Client: The target is a PqqD family protein from unclassified Theionarchaea, possibly one domain of it: MKQDTSLSLVKQVRIREEEFGAIVYDFVKEKAIAVNKTGLSILNLLEERNYTIDQLTEELSRRYKGDVSVIRNHVIAFVERMLEAGIIEGGNGNEQE
The starting binder is an antibody Fv, a VH and a VL: VH: EVQLQQSGAELVKPGASVKLSCTSSGFTFNGYAVQWVKQRPEEGLEWIGRIYPFIGTTKYDPKFQGKATITVDTSSNTAYLQLNSLTSEDTALYYCTRGPLKNPFLIDYWGQGTLVTVSA VL: DIQMTQSPASLSASVGETVTITCRASGNIDNKLSWFQQKQGKSPQLLVYSASNLADGVPSRFSGSGSGTQYSLKINSLQPEDFGTYYCQHYYTAIPTFGGGTKLEIK
Where does this antibody sit, and how is each change judged?

Consultant: In the starting model, the heavy chain does the work. Its CDR-H2 lies over target helices: heavy-chain Arg50 forms a salt bridge with target Glu80 and Glu84, Tyr52 and Thr57 hydrogen-bond to those glutamates, and Phe54 and Ile55 cover a greasy patch including Leu7, Ile53, Ile76 and Leu83. In CDR-H1, the backbone of Asn30 hydrogen-bonds to target Thr5. In CDR-H3, Pro100 rests against Glu95 and Phe105 against Glu84. Structures and verdicts alike are computed, never measured: each mutant is judged by how good its modelled interface looks. Residues are numbered sequentially along each chain.

Client: Take heavy-chain Tyr32→His in CDR-H1 together with Lys102→Arg in CDR-H3.

Consultant: This mutant comes out far behind in the prediction, so the baseline stays. Tyr32 only grazes target Gly93 and Asn94, and Lys102 lightly meets Glu89, Gly90 and Glu95. With both changed, the model finds no dependable placement. Arginine keeps the positive charge, so charge at 102 doesn't explain the loss, and the pair can't be separated.

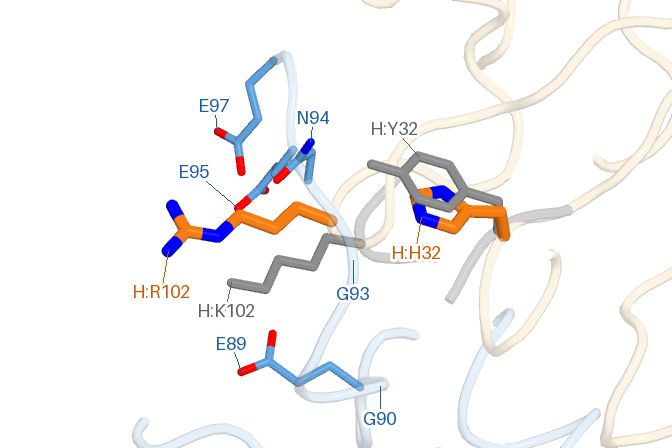
Heavy-chain Tyr32→His and Lys102→Arg near target Glu89, Gly90, Gly93, Asn94, Glu95 and Glu97, with old side chains gray, new ones orange and target residues blue. In every panel, a dashed line is a polar contact in that particular model; the discussion ignores those that don't recur across predictions.

Client: What does heavy-chain Arg50→Asp do in CDR-H2?

Consultant: It is strongly disfavored by the calculation, and Arg50 remains. The arginine's salt bridge reaches both target Glu80 and Glu84. Aspartate puts a negative charge before two others, which probably repels, and no trustworthy pose survives.

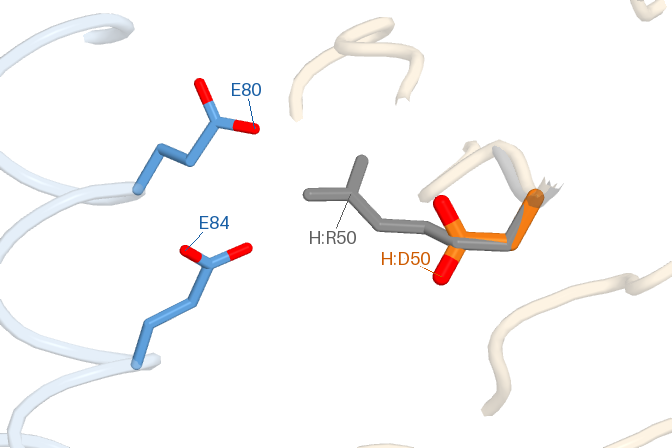
Heavy-chain Arg50→Asp near target Glu80 and Glu84.

Client: And heavy-chain Lys102→Glu, on its own?

Consultant: Behind in the prediction, though not by the widest margin; the baseline is unchanged. Lysine lightly touches target Glu89, Gly90 and Glu95. Glutamate leaves the modelled placement uncertain, and the likely reason is like charges meeting in an acidic neighborhood.

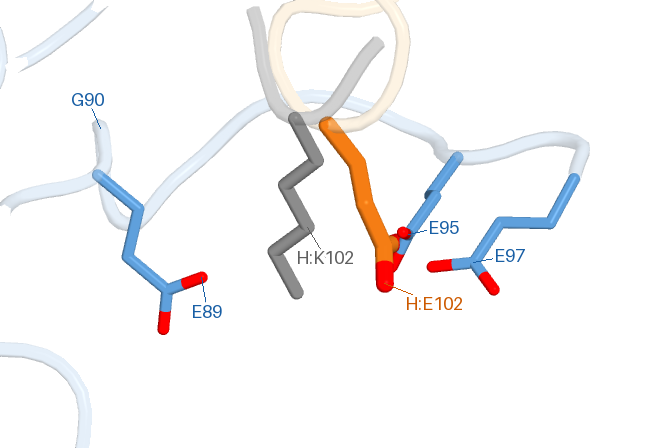
Heavy-chain Lys102→Glu near target Glu89, Gly90, Glu95 and Glu97.

Client: Back to position 50: heavy-chain Arg50→Tyr?

Consultant: The calculation disfavors it heavily, so arginine stays. Tyrosine is large and can hydrogen-bond, but it has no positive charge to pair with target Glu80 and Glu84. Losing that pairing plausibly explains why the model can't settle on a pose.

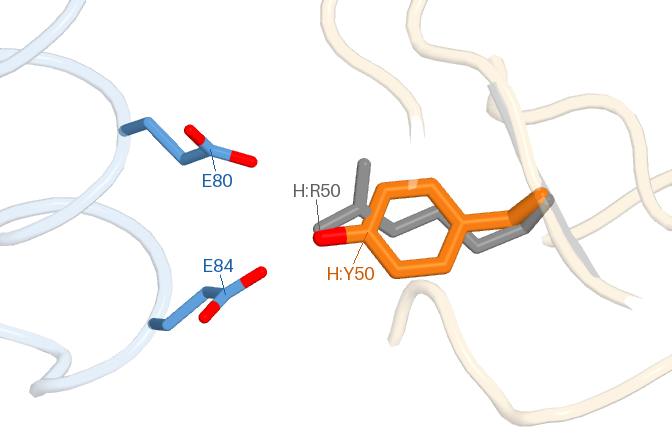
Heavy-chain Arg50→Tyr near target Glu80 and Glu84.

Client: Now two CDR-H1 changes, heavy-chain Thr28→Asn and Tyr32→Phe.

Consultant: This mutant comes out ahead in the prediction and becomes the new baseline, carrying both changes. The local contacts hardly account for it: Thr28 grazes target Asn92 but Asn28 has no steady contact, and Phe32 only brushes Asn94. Elsewhere, heavy-chain Phe54 gains contact with target Val79. Which change helps is unresolved.

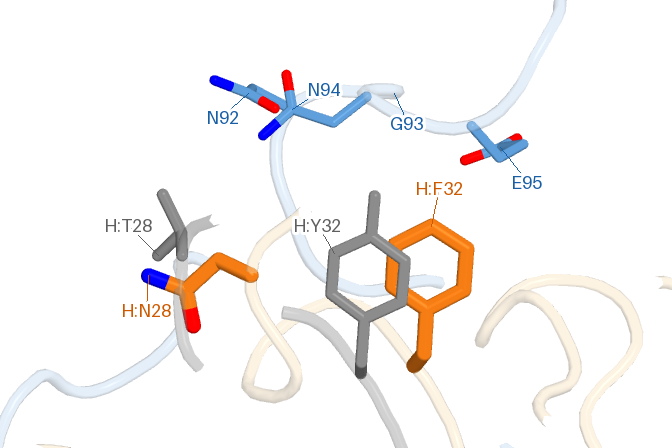
Heavy-chain Thr28→Asn and Tyr32→Phe near target Asn92, Gly93, Asn94 and Glu95.

Client: On that baseline, heavy-chain Tyr52→Arg in CDR-H2 with Leu101→Phe in CDR-H3?

Consultant: Far behind in the prediction, and neither change is kept. Tyr52 lies against target Glu80 and Glu84 and hydrogen-bonds to Glu84; Leu101 rests on Gly90. The mutant has no reliable pose. Arginine's charge should suit the glutamates, so charge alone evidently doesn't rescue the pair, and the contacts don't say which change costs more.

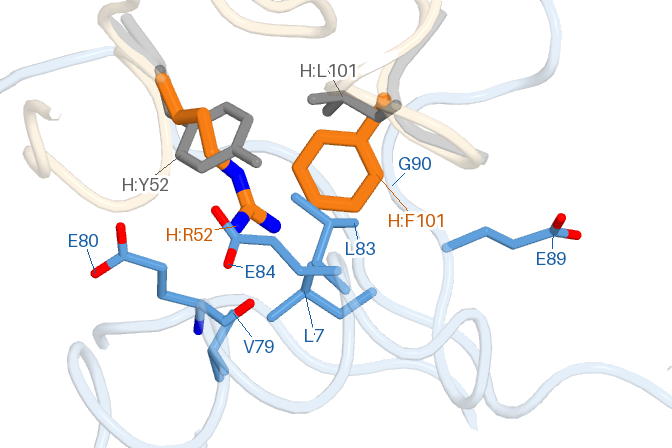
Heavy-chain Tyr52→Arg and Leu101→Phe near target Leu7, Val79, Glu80, Leu83, Glu84, Glu89 and Gly90.

Client: Suppose heavy-chain Phe32 goes back to Tyr while Thr57→Ile is made in CDR-H2.

Consultant: The calculation strongly disfavors the combination, so Phe32 and Thr57 remain. Thr57 touches target Glu80 and hydrogen-bonds to it. Isoleucine can't make that bond with its side chain, a plausible cost, but the change at 32 may contribute too. The modelled placement is no longer dependable.

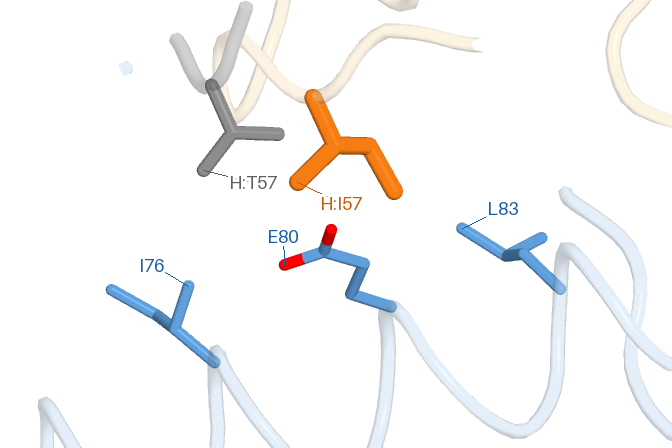
Heavy-chain Thr57→Ile near target Ile76, Glu80 and Leu83.

Client: What about heavy-chain Phe32→Ile alone?

Consultant: It falls far behind in the prediction; the baseline keeps Phe32. That is a large effect for a residue that only brushes target Asn94, and the contacts don't explain it. Isoleucine lacks the aromatic ring, which may matter more to the loop's shape than to direct contact.

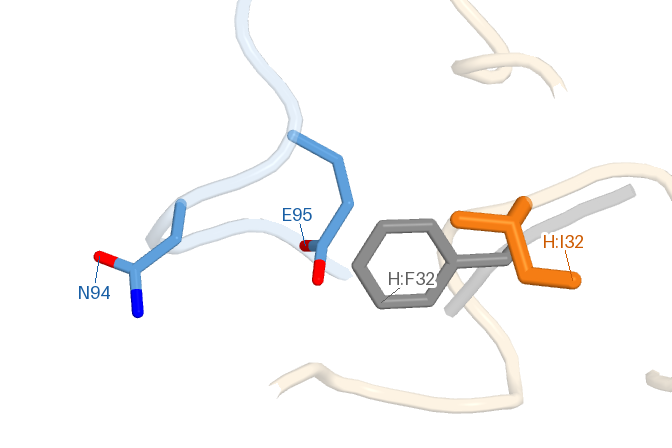
Heavy-chain Phe32→Ile near target Asn94 and Glu95.

Client: Next, heavy-chain Asn30→His in CDR-H1?

Consultant: This one is level with the baseline, so Asn30 stays. The backbone hydrogen bond to target Thr5 persists, and the histidine side chain adds contact with Lys2 and Asp4. In exchange, heavy-chain Arg50 loses its salt bridge with Glu80, and Pro100 leaves Glu95. The gains and losses may simply offset each other.

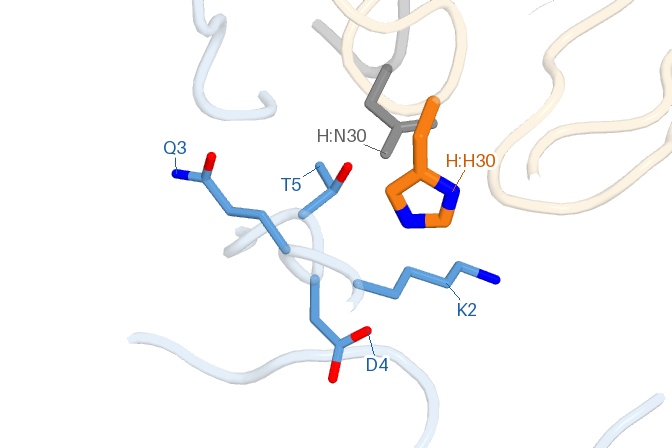
Heavy-chain Asn30→His near target Lys2, Gln3, Asp4 and Thr5.

Client: Heavy-chain Ile55→Tyr in CDR-H2, with Phe105→Trp in CDR-H3?

Consultant: Far behind in the prediction, so both originals stay. Ile55 nestles against target Ile53, Ile76 and Glu80, while Phe105 lies on Glu84. Both replacements are bulkier, and crowding is a reasonable suspicion, but the two aren't separated here. No convincing pose remains.

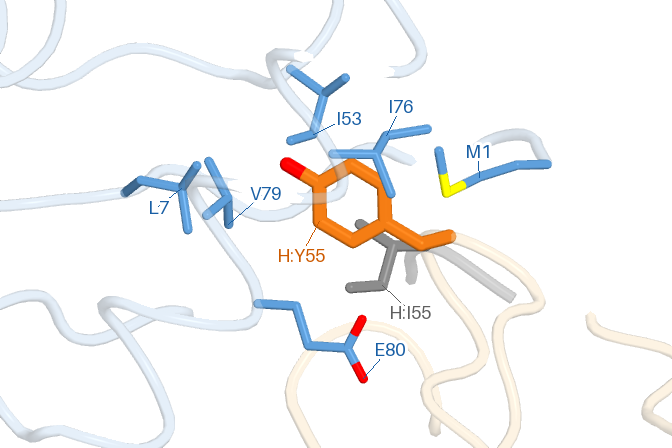
Heavy-chain Ile55→Tyr near target Met1, Leu7, Ile53, Ile76, Val79 and Glu80.

Client: And heavy-chain Gly31→Asn in CDR-H1?

Consultant: The calculation favors it, and Asn31 joins the baseline. Glycine has no side chain and only skims target Thr5. Asparagine hydrogen-bonds to Thr5 and rests against Gly91, so a polar side chain probably suits this spot. The whole pose shifts, though, and heavy-chain Pro100 loses its contact with Glu95, so the gain may not be purely local.

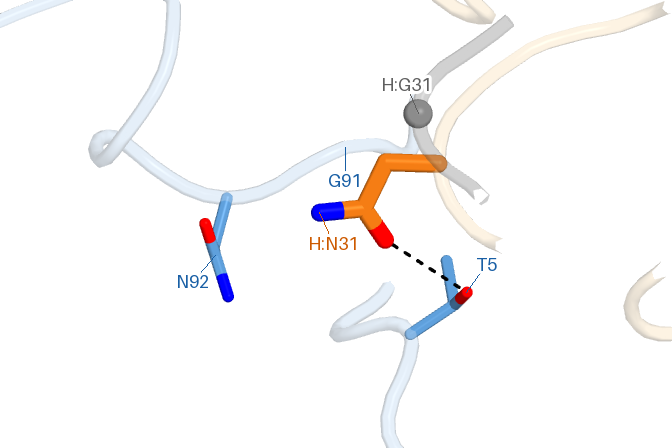
Heavy-chain Gly31→Asn near target Thr5, Gly91 and Asn92.

Client: Then heavy-chain Pro104→Val in CDR-H3, paired with light-chain Lys32→Arg in CDR-L1?

Consultant: The pair comes out ahead in the prediction, and both changes are carried forward. Pro104 only skims target Leu83; Val104 lies against Leu83 and Glu84, a greasy contact that may help. Light-chain Arg32 instead ends up near target Lys29, positive beside positive, which offers no obvious benefit. Still, the two aren't tested apart.

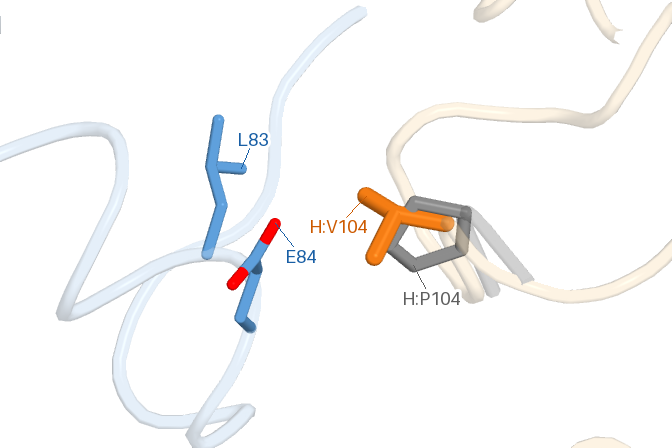
Heavy-chain Pro104→Val near target Leu83 and Glu84.

Client: With those in place, heavy-chain Ile55→Phe?

Consultant: It is strongly disfavored by the calculation, and Ile55 stays. This time the change stands alone: isoleucine fits against target Ile53, Ile76 and Glu80, whereas phenylalanine yields no reliable placement. Both are greasy, so the likelier trouble is the larger, flat ring.

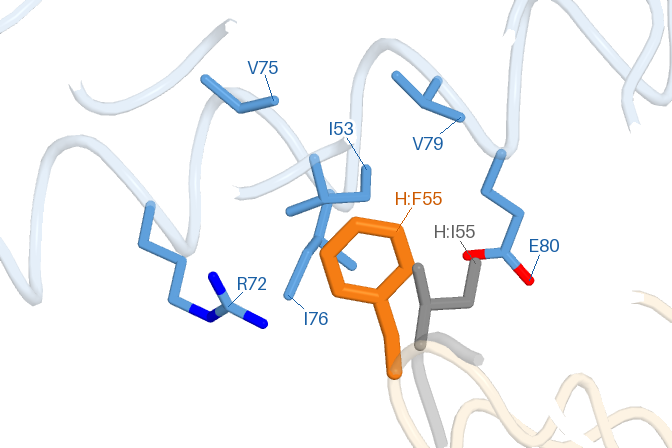
Heavy-chain Ile55→Phe near target Ile53, Arg72, Val75, Ile76, Val79 and Glu80.

Client: Heavy-chain Phe32→Leu together with Arg50→Gln?

Consultant: The mutant lands far behind in the prediction, leaving the baseline as it is. Phe32 now just touches target Glu95, and Arg50 holds its salt bridge with Glu80 and Glu84. Glutamine is polar but uncharged, so it can't keep that bridge, a probable cost. Leucine also removes the ring at 32, so the blame may be shared.

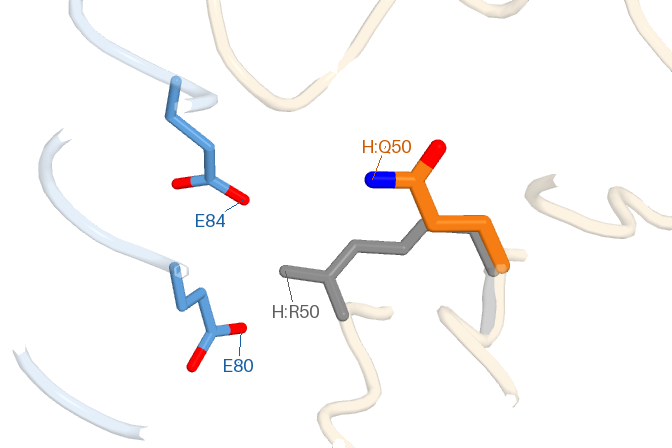
Heavy-chain Arg50→Gln near target Glu80 and Glu84.

Client: How about heavy-chain Gly26→Arg in CDR-H1 with Phe105→Lys in CDR-H3?

Consultant: Behind in the prediction, by a plain rather than a large margin, so neither is adopted. Position 26 has no steady target contact before or after. Lys105 still lies against target Glu84, where opposite charges ought to be welcome. The pose shifts, but the contacts don't explain the result.

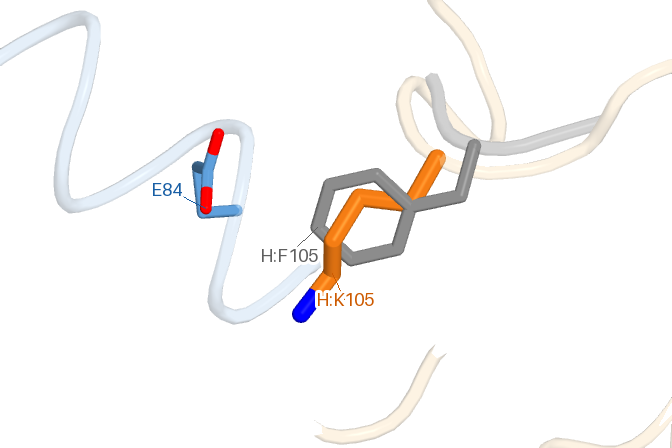
Heavy-chain Phe105→Lys near target Glu84.

Client: Heavy-chain Phe32→Tyr again, now with Tyr52→Glu?

Consultant: The calculation comes down heavily against it; Phe32 and Tyr52 stay. Tyr52 touches target Glu80 and Glu84 and hydrogen-bonds to Glu84. Glutamate there sets like charge against like, a likely problem, though Tyr32 may add to it. The model offers no firm pose.

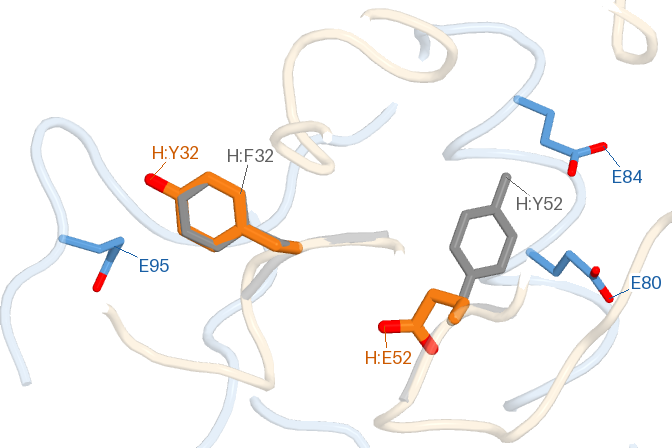
Heavy-chain Phe32→Tyr and Tyr52→Glu near target Glu80, Glu84 and Glu95.

Client: Heavy-chain Phe54→Trp in CDR-H2 and Lys102→Ser in CDR-H3?

Consultant: Far behind in the prediction, so the baseline holds. Phe54 is surrounded by target Thr5, Leu7, Ile53, Val79 and Leu83, and Lys102 now lies against Glu89. Tryptophan may be too big for its spot, and serine gives up a positive charge. Either could undermine the pose, and the pair doesn't tell them apart.

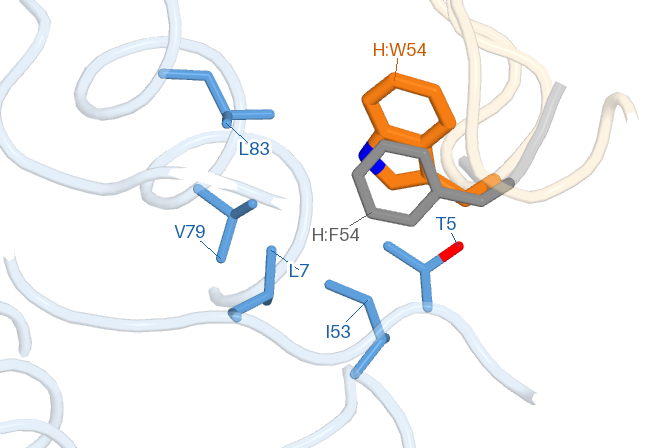
Heavy-chain Phe54→Trp near target Thr5, Leu7, Ile53, Val79 and Leu83.

Client: And heavy-chain Lys102→Val by itself?

Consultant: It, too, is strongly disfavored by the calculation, and Lys102 is retained. Valine has no charge to offer target Glu89, which is probably part of the cost, and the modelled placement becomes unreliable.

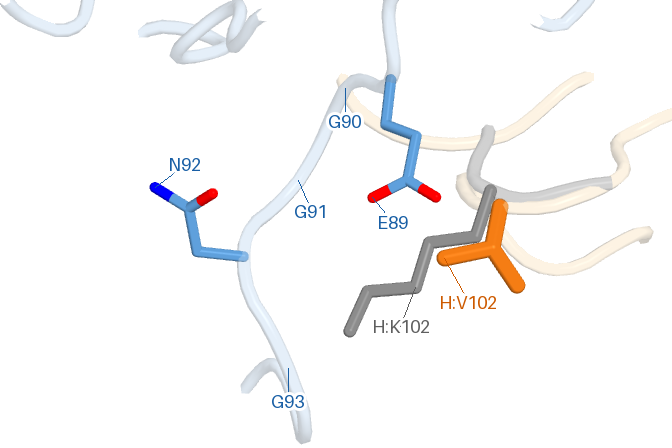
Heavy-chain Lys102→Val near target Glu89, Gly90, Gly91, Asn92 and Gly93.

Client: Which design is best overall, then?

Consultant: The baseline with heavy-chain Thr28→Asn, Gly31→Asn, Tyr32→Phe and Pro104→Val, plus light-chain Lys32→Arg. It comes out far ahead of the starting antibody in the prediction, with a confident modelled interface. Whether it really binds is unknown.
Final design, VH and VL: VH: EVQLQQSGAELVKPGASVKLSCTSSGFNFNNFAVQWVKQRPEEGLEWIGRIYPFIGTTKYDPKFQGKATITVDTSSNTAYLQLNSLTSEDTALYYCTRGPLKNVFLIDYWGQGTLVTVSA VL: DIQMTQSPASLSASVGETVTITCRASGNIDNRLSWFQQKQGKSPQLLVYSASNLADGVPSRFSGSGSGTQYSLKINSLQPEDFGTYYCQHYYTAIPTFGGGTKLEIK

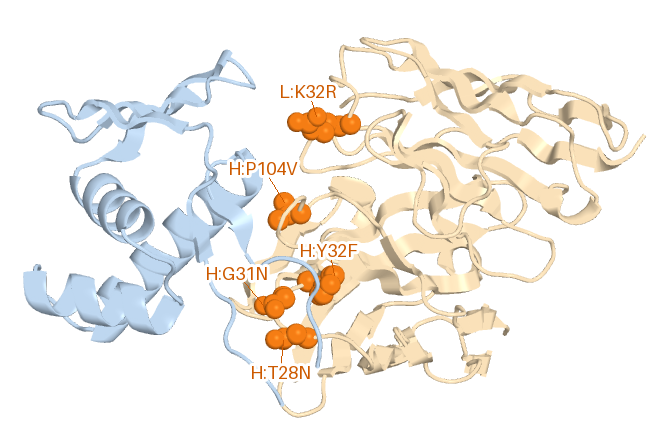
The whole final complex, target pale blue and binder pale orange, with the side chains that differ from the start as orange spheres.

Client: What does this target want from a binder?

Consultant: The predictions favor a heavy chain that answers two features: acidic helix residues and the greasy patch beside them.

Position 50 needs arginine's positive charge for target Glu80 and Glu84; aspartate and tyrosine each fail alone, and glutamine fails in a pair. Position 55 wants compact, greasy isoleucine: phenylalanine fails alone, tyrosine in company. Phe54 fills the patch, and Tyr52 and Thr57 hydrogen-bond to the glutamates. Keeping all three looks prudent, although their replacements were only tried alongside other changes.

In CDR-H3, lysine at 102 suits the acidic surroundings. Glutamate and valine each lose alone, but the failed arginine pair warns that charge may not be everything. Valine at 104 and phenylalanine at 105 are reasonable choices, without isolated proof.

In CDR-H1, asparagine at 31 has the clearest support, through target Thr5. Position 32 favors an aromatic ring over isoleucine, while the preference for phenylalanine over tyrosine remains unproven.

Above all, avoid negative charge facing the glutamates and extra bulk at 55.